# Minibinder variants against a LYR motif-containing protein 4 homolog

The target was the LYR motif-containing protein 4 homolog from Schizophora.

Target sequence: MSTRRQAITLYRNLLRESEKLPAYNFRMYAVRKIRDAFRANKAIRDFAEIDRQMEAGKQNLELIRRQVIIGHLYTADKLVIENKKTLSPLDD

Starting binder sequence: DNSKMTLADARGMLKSQARLIHVAIKIIRKEKAAGKHGSVKELRKLAKDIKIILTEIRSARLDPDVDKAVDALMKKVDELQKLAQ

Co-folded model of the target and the binder:
Amino acid sequence: MSTRRQAITLYRNLLRESEKLPAYNFRMYAVRKIRDAFRANKAIRDFAEIDRQMEAGKQNLELIRRQVIIGHLYTADKLVIENKKTLSPLDD
Amino acid sequence: DNSKMTLADARGMLKSQARLIHVAIKIIRKEKAAGKHGSVKELRKLAKDIKIILTEIRSARLDPDVDKAVDALMKKVDELQKLAQ
């Protein structure tokens, strides 16, 4: 697979995962930043710089994936906390 | 510039990261109370991610109150990292 095709695949994955971010402002910022980074990276011809940008993108993908997973746990945890009053009442 | 972080972006991101820190601390404290540690590795990675995000917000130098909130959240992330050891 060519370096250009790998970059396009990474870009698509970054956008797909970013759209899953639960926080609106984070999601909107992440999508904008990814689009602008991809446009800026199109002009890069140096293989070492291309490799650095590809590695940074892969690290950002893992960061976004963790944010998505834990962000959705916050939603589930909030529901559990709100129901906790009926399952485990405290003196207060 | 479309990619530039706005004040609204920073405030929303700070709120979301504060919520994630809160949830992460609750998870690891609950696991420790039960004698478990299954989430420690992933929560350690999350703490590093949050520091990256907070550093990006601070580097934008949008507003002194934003910078103050970043500093406060950095202290909470330090607490999470200690718990995740």

All structures and binding effects were computed, not measured.

## 1. R19K

The R19K mutation in binder helix 1 left predicted binding about the same. Lysine lay against target Y74 as arginine had, suggesting that either long, basic side chain could cover this ring. The starting design remained the incumbent.

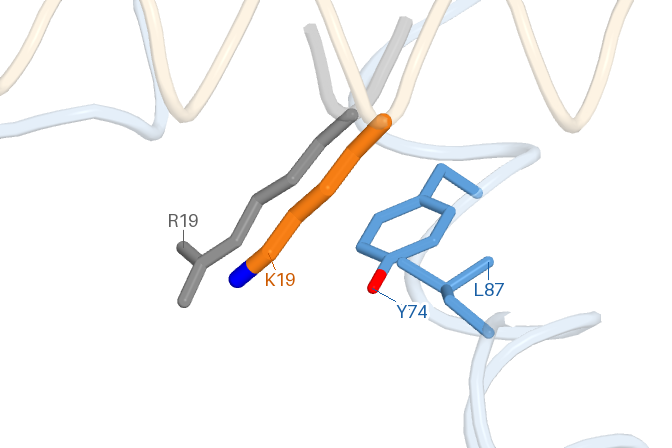
R19K near target Y74 and L87, with the old side chain in gray, the new one in orange and target residues in blue. Throughout, dashed lines are the polar contacts of just the one model drawn; the discussion ignores those that don't recur across predictions.

## 2. I53M

With I53M in helix 2, the variant ranked far lower and was discarded. Methionine touched the same target residues as isoleucine, F26, L63 and Q67, while binder E56 stopped leaning against target Y29. These contacts did not explain so large a drop. Possibly the site suited the compact, branched shape of isoleucine better than a longer, flexible chain.

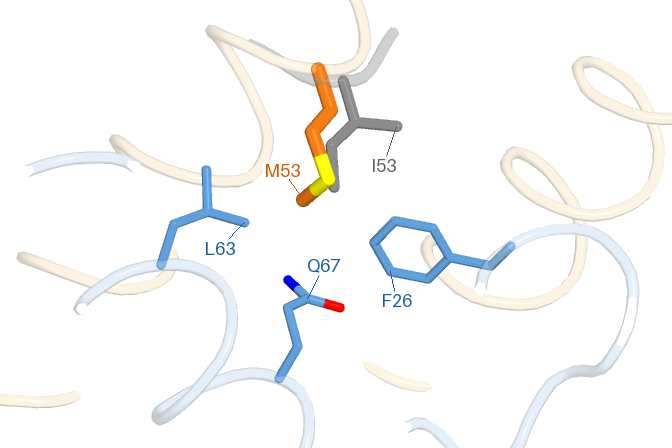
I53M with target F26, L63 and Q67.

## 3. D9Y

D9Y, in helix 1, gave a poorer predicted binder and was not kept. Aspartate had rested against target Y29 and formed a salt bridge with target R32. Tyrosine retained Y29 and reached target N25 and M28, but had no charge to pair with R32. Binder K4 also lost its backbone hydrogen bond to R32, and binder S3 no longer nestled against target D36. The added surface apparently did not compensate for these losses.

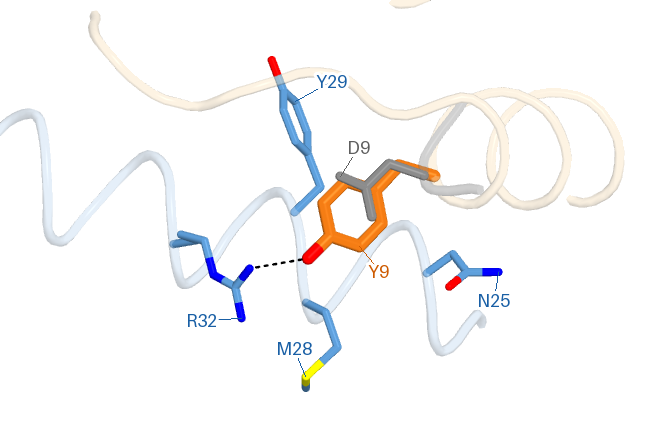
D9Y with target N25, M28, Y29 and R32.

## 4. K76Q

The K76Q variant ranked level with the incumbent and was not adopted. Neither side chain at this helix 3 position made a persistent contact with the target, which probably explained why removing the charge mattered little.

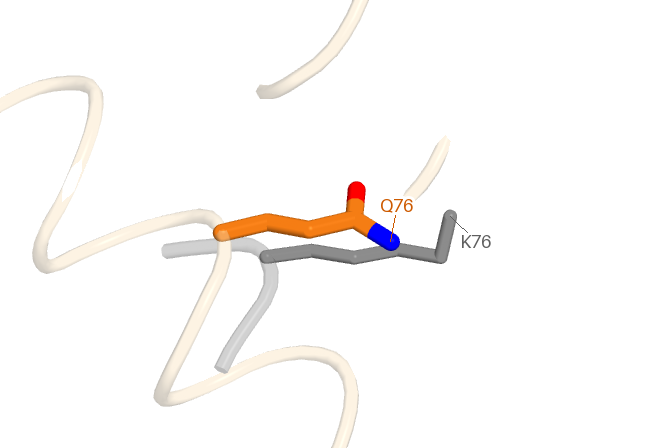
K76Q, with no target residue close enough to be shown.

## 5. K4T

Predicted binding was essentially unchanged by K4T, in the binder's N-terminal loop. The hydrogen bond to target R32 involved the backbone and survived the change of side chain. Neighboring binder S3 lost its close fit against target D36, at no evident cost. K4 was retained.

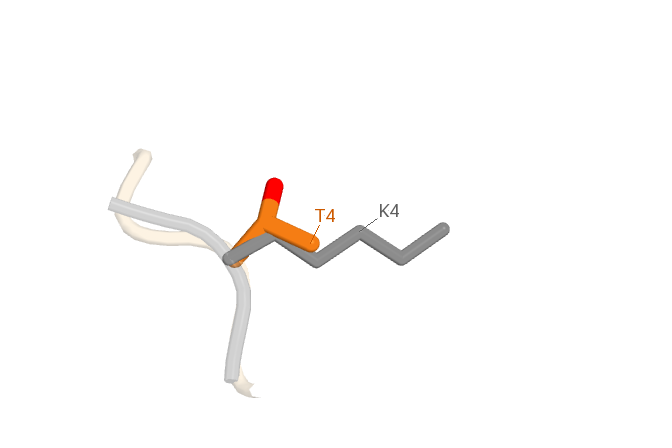
K4T, with no target residue within drawing range.

## 6. E42F

The variant carrying E42F in helix 2 was predicted to bind better. Glutamate had only grazed target R66, whereas phenylalanine settled against R66, I69 and I70. The gain probably came from covering the two isoleucines and the aliphatic stem of the arginine, a surface better matched to a nonpolar ring than to a carboxylate. This variant became the incumbent.

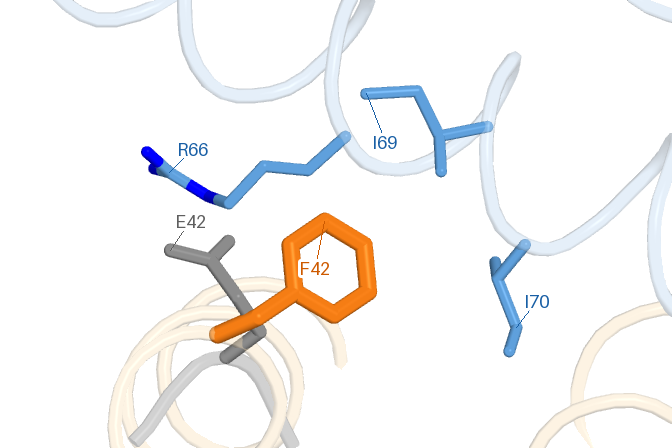
E42F with target R66, I69 and I70.

## 7. L20Y

Adding L20Y in helix 1 made predicted binding stronger. Leucine had contacted only target I70, while tyrosine spread across Q67, I70, G71 and Y74. Because glycine has no side chain, G71 likely left a hollow on the target helix that a flat ring could occupy, with I70 and Y74 as nonpolar neighbors. The incumbent now carried both E42F and L20Y.

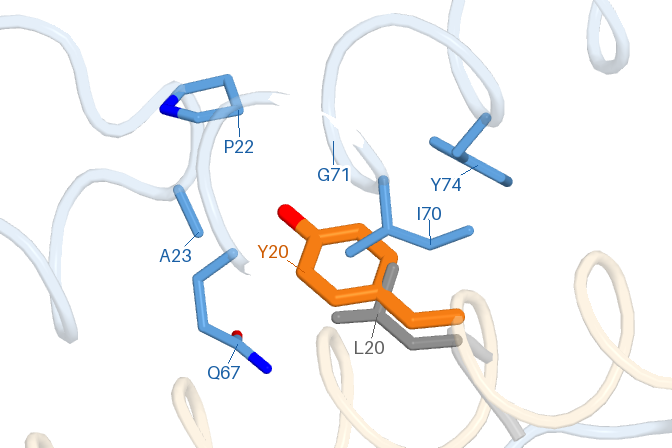
L20Y with target residues including Q67, I70, G71 and Y74.

## 8. A8E

A8E, in helix 1, did not appreciably alter the ranking and was set aside. Both alanine and glutamate merely brushed target N25, so the added charge appeared to find no useful partner at this edge of the interface.

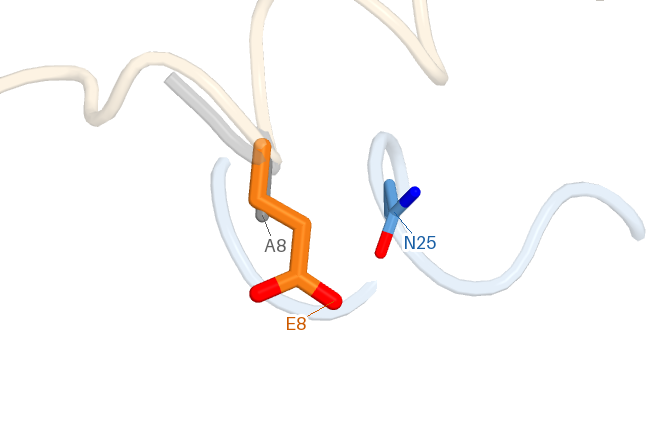
A8E beside target N25.

## 9. V23M

The V23M variant was predicted to bind about as well as the incumbent. From helix 1, valine had touched target Y74, and methionine extended this contact to target I70 and L73. However, the salt bridge between binder K26 and target D77 disappeared. The gain and loss may have offset each other, and V23 stayed.

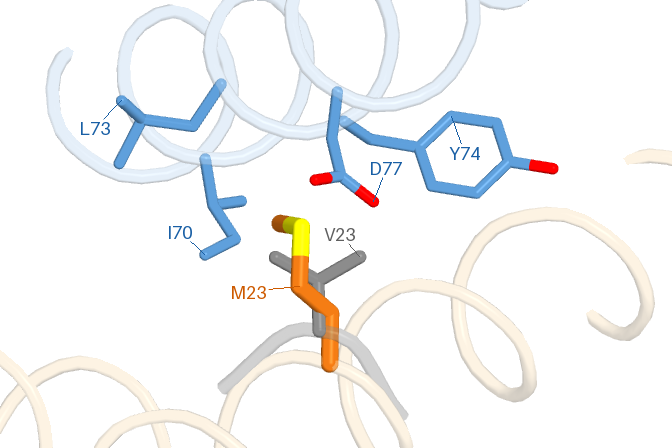
V23M with target I70, L73, Y74 and D77.

## 10. I53T

Predicted binding was weaker with I53T, and the mutation was dropped. Threonine still met target F26 but no longer reached target L63 or Q67. It branches like isoleucine but is smaller and polar, so it probably underfilled this largely nonpolar site. Together with I53M, the result suggested that position 53 needed both hydrophobicity and a particular shape.

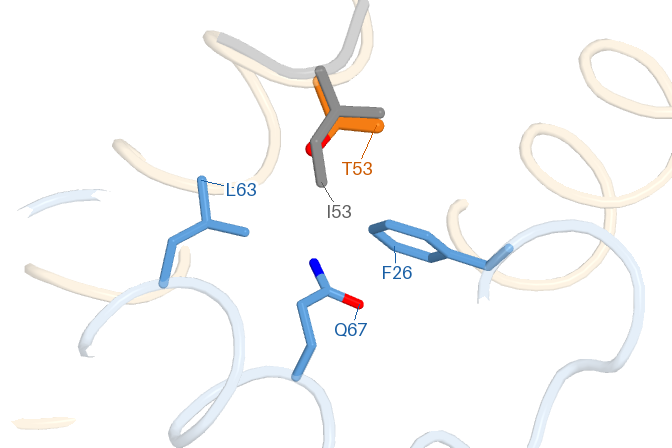
I53T with target F26, L63 and Q67.

## 11. Q17N

Q17N, in helix 1, ranked lower than the incumbent and was not carried forward. Asparagine preserved the hydrogen bond to target Q67, and binder A8 gained a backbone hydrogen bond to target N25, so the contacts gave no clear reason for the decline. The shorter amide may have reached Q67 with less favorable geometry.

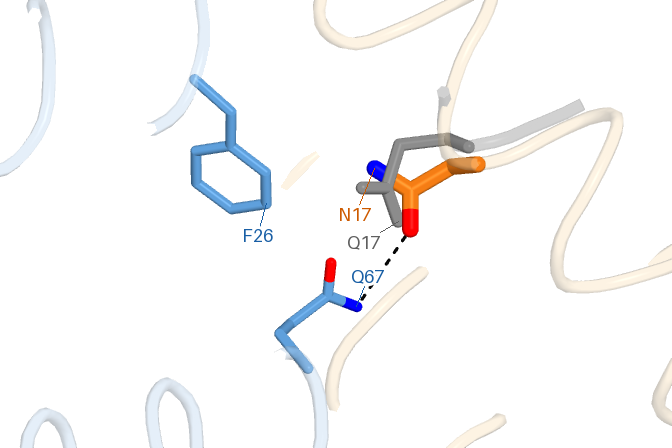
Q17N with target F26 and Q67.

## 12. K45Y

K45Y, in helix 2, produced a comparable predicted binder. Lysine had lain along target R66, placing like charges close together. Tyrosine kept the contact and removed that pairing, but the lack of benefit suggested that the repulsion had been mild, perhaps tempered by the salt bridge from binder D49 to R66. The incumbent kept K45.

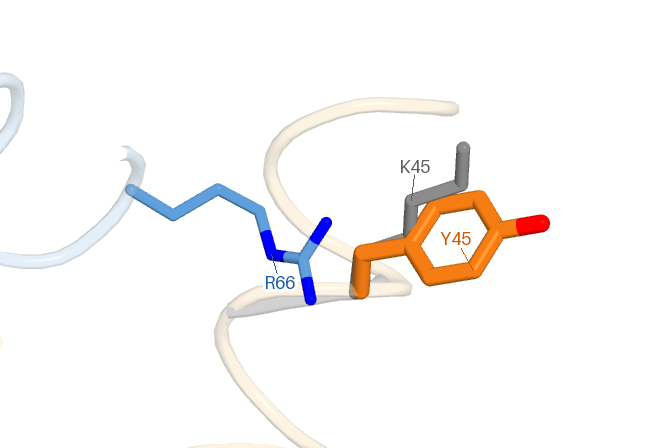
K45Y beside target R66.

## 13. E56S

The ranking held steady with E56S in helix 2. Glutamate had rested against target Y29, hydrogen-bonded to it and formed a salt bridge with target K33, whereas serine made no lasting target contact. These interactions evidently contributed little net benefit, perhaps because water competes well for charged and polar groups. The incumbent was unchanged.

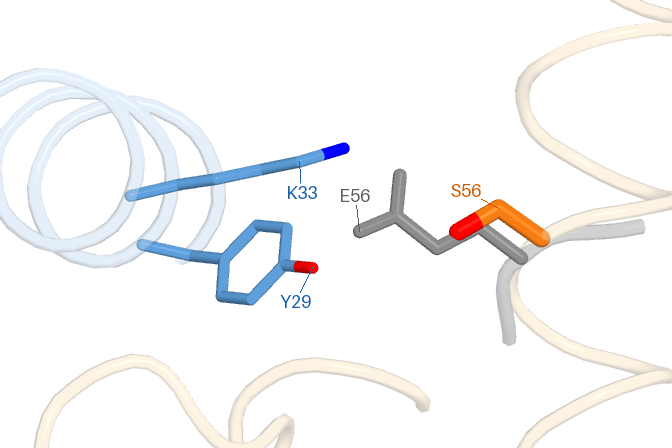
E56S with target Y29 and K33.

## 14. D9E

With D9E, predicted binding was neither stronger nor weaker. Glutamate reproduced both the contact with target Y29 and the salt bridge to target R32. Set beside D9Y, this suggested that the negative charge mattered more than the exact length of the acidic side chain. D9 was retained.

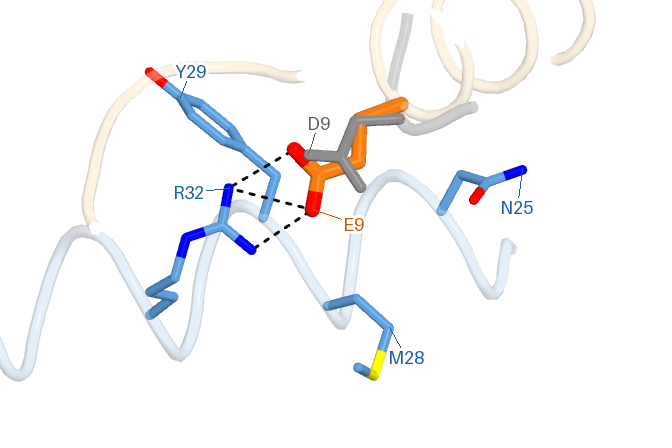
D9E with target N25, M28, Y29 and R32.

## 15. H22Q

The H22Q variant ranked alongside the incumbent and did not replace it. Although position 22 lay on helix 1 between target-contacting residues, neither histidine nor glutamine engaged the target consistently.

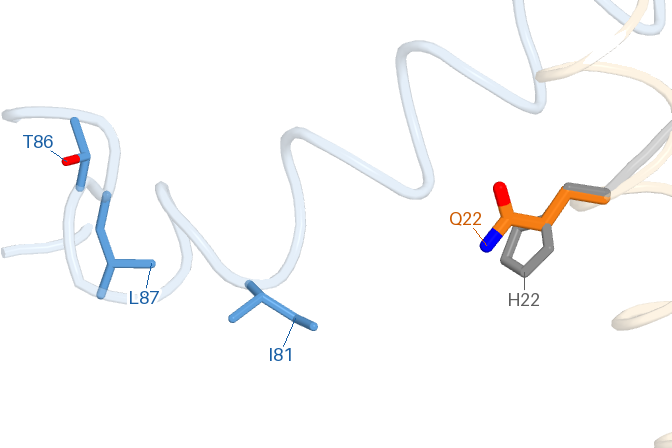
H22Q near target I81, T86 and L87.

## 16. Y20R

Y20R yielded a much poorer predicted binder and was rejected. Arginine stayed against target Q67 and I70 and added hydrogen bonds to Q67, including to its backbone, but gave up the contacts tyrosine had made with target G71 and Y74. Elsewhere, binder V23 gained target I70, while binder I53 lost target F26. The new hydrogen bonds apparently could not make up for exchanging a well-fitted ring for a flexible, charged chain in nonpolar surroundings.

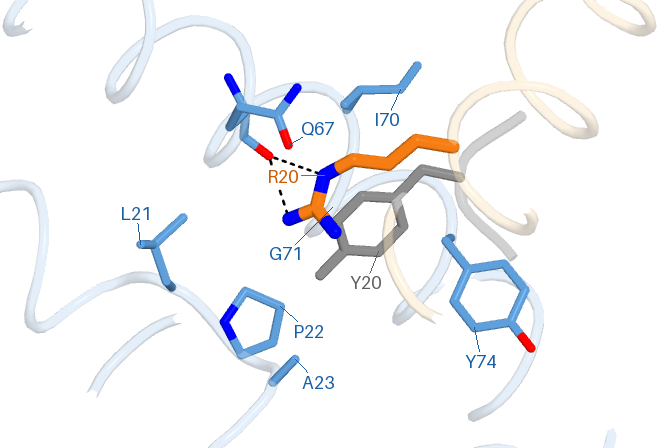
Y20R with target residues including Q67, I70, G71 and Y74.

## Final design

The best design combined E42F and L20Y and ranked far higher than the starting binder, with a confidently predicted interface. In this model, F42 contacted target R66 and I69, and Y20 covered target Q67, I70, G71 and Y74.

Final binder sequence: DNSKMTLADARGMLKSQARYIHVAIKIIRKEKAAGKHGSVKFLRKLAKDIKIILTEIRSARLDPDVDKAVDALMKKVDELQKLAQ

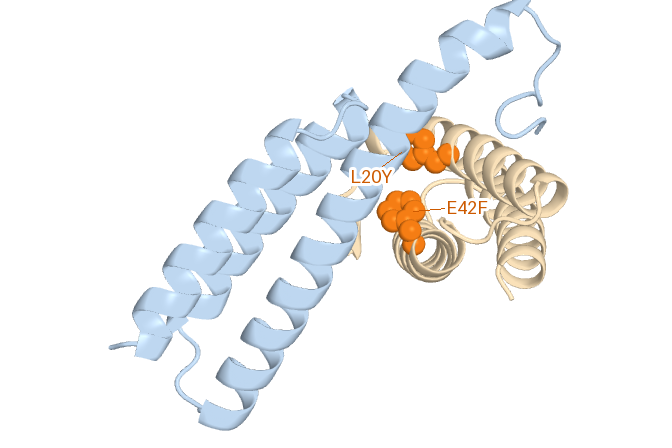
The final complex, with the target in pale blue, the binder in pale orange and the mutated side chains Y20 and F42 as orange spheres.

## What the predictions favored

The predictions favored close-fitting nonpolar and aromatic side chains along the target helix running from L63 to Y74. The preferred binder residues were tyrosine at position 20, over target I70, G71 and Y74; phenylalanine at 42, beside target R66 and I69; and isoleucine at 53, against target F26, L63 and Q67. Among polar positions, they favored glutamine at 17, facing target Q67, and either acidic residue at 9, paired with target R32.

Binder M5, M13, L46, D49 and I52 also contacted the target but were never varied, so their importance remained untested. Positions 4, 8, 19, 22, 23, 45, 56 and 76 tolerated the substitutions tried, without predicted gain.

The predictions argued against arginine in place of tyrosine at 20, methionine or threonine at 53, a shorter amide at 17, and trading the charge at 9 for tyrosine. Extra contacts or hydrogen bonds alone did not ensure stronger predicted binding; the gains came where an aromatic ring covered additional, largely nonpolar target surface.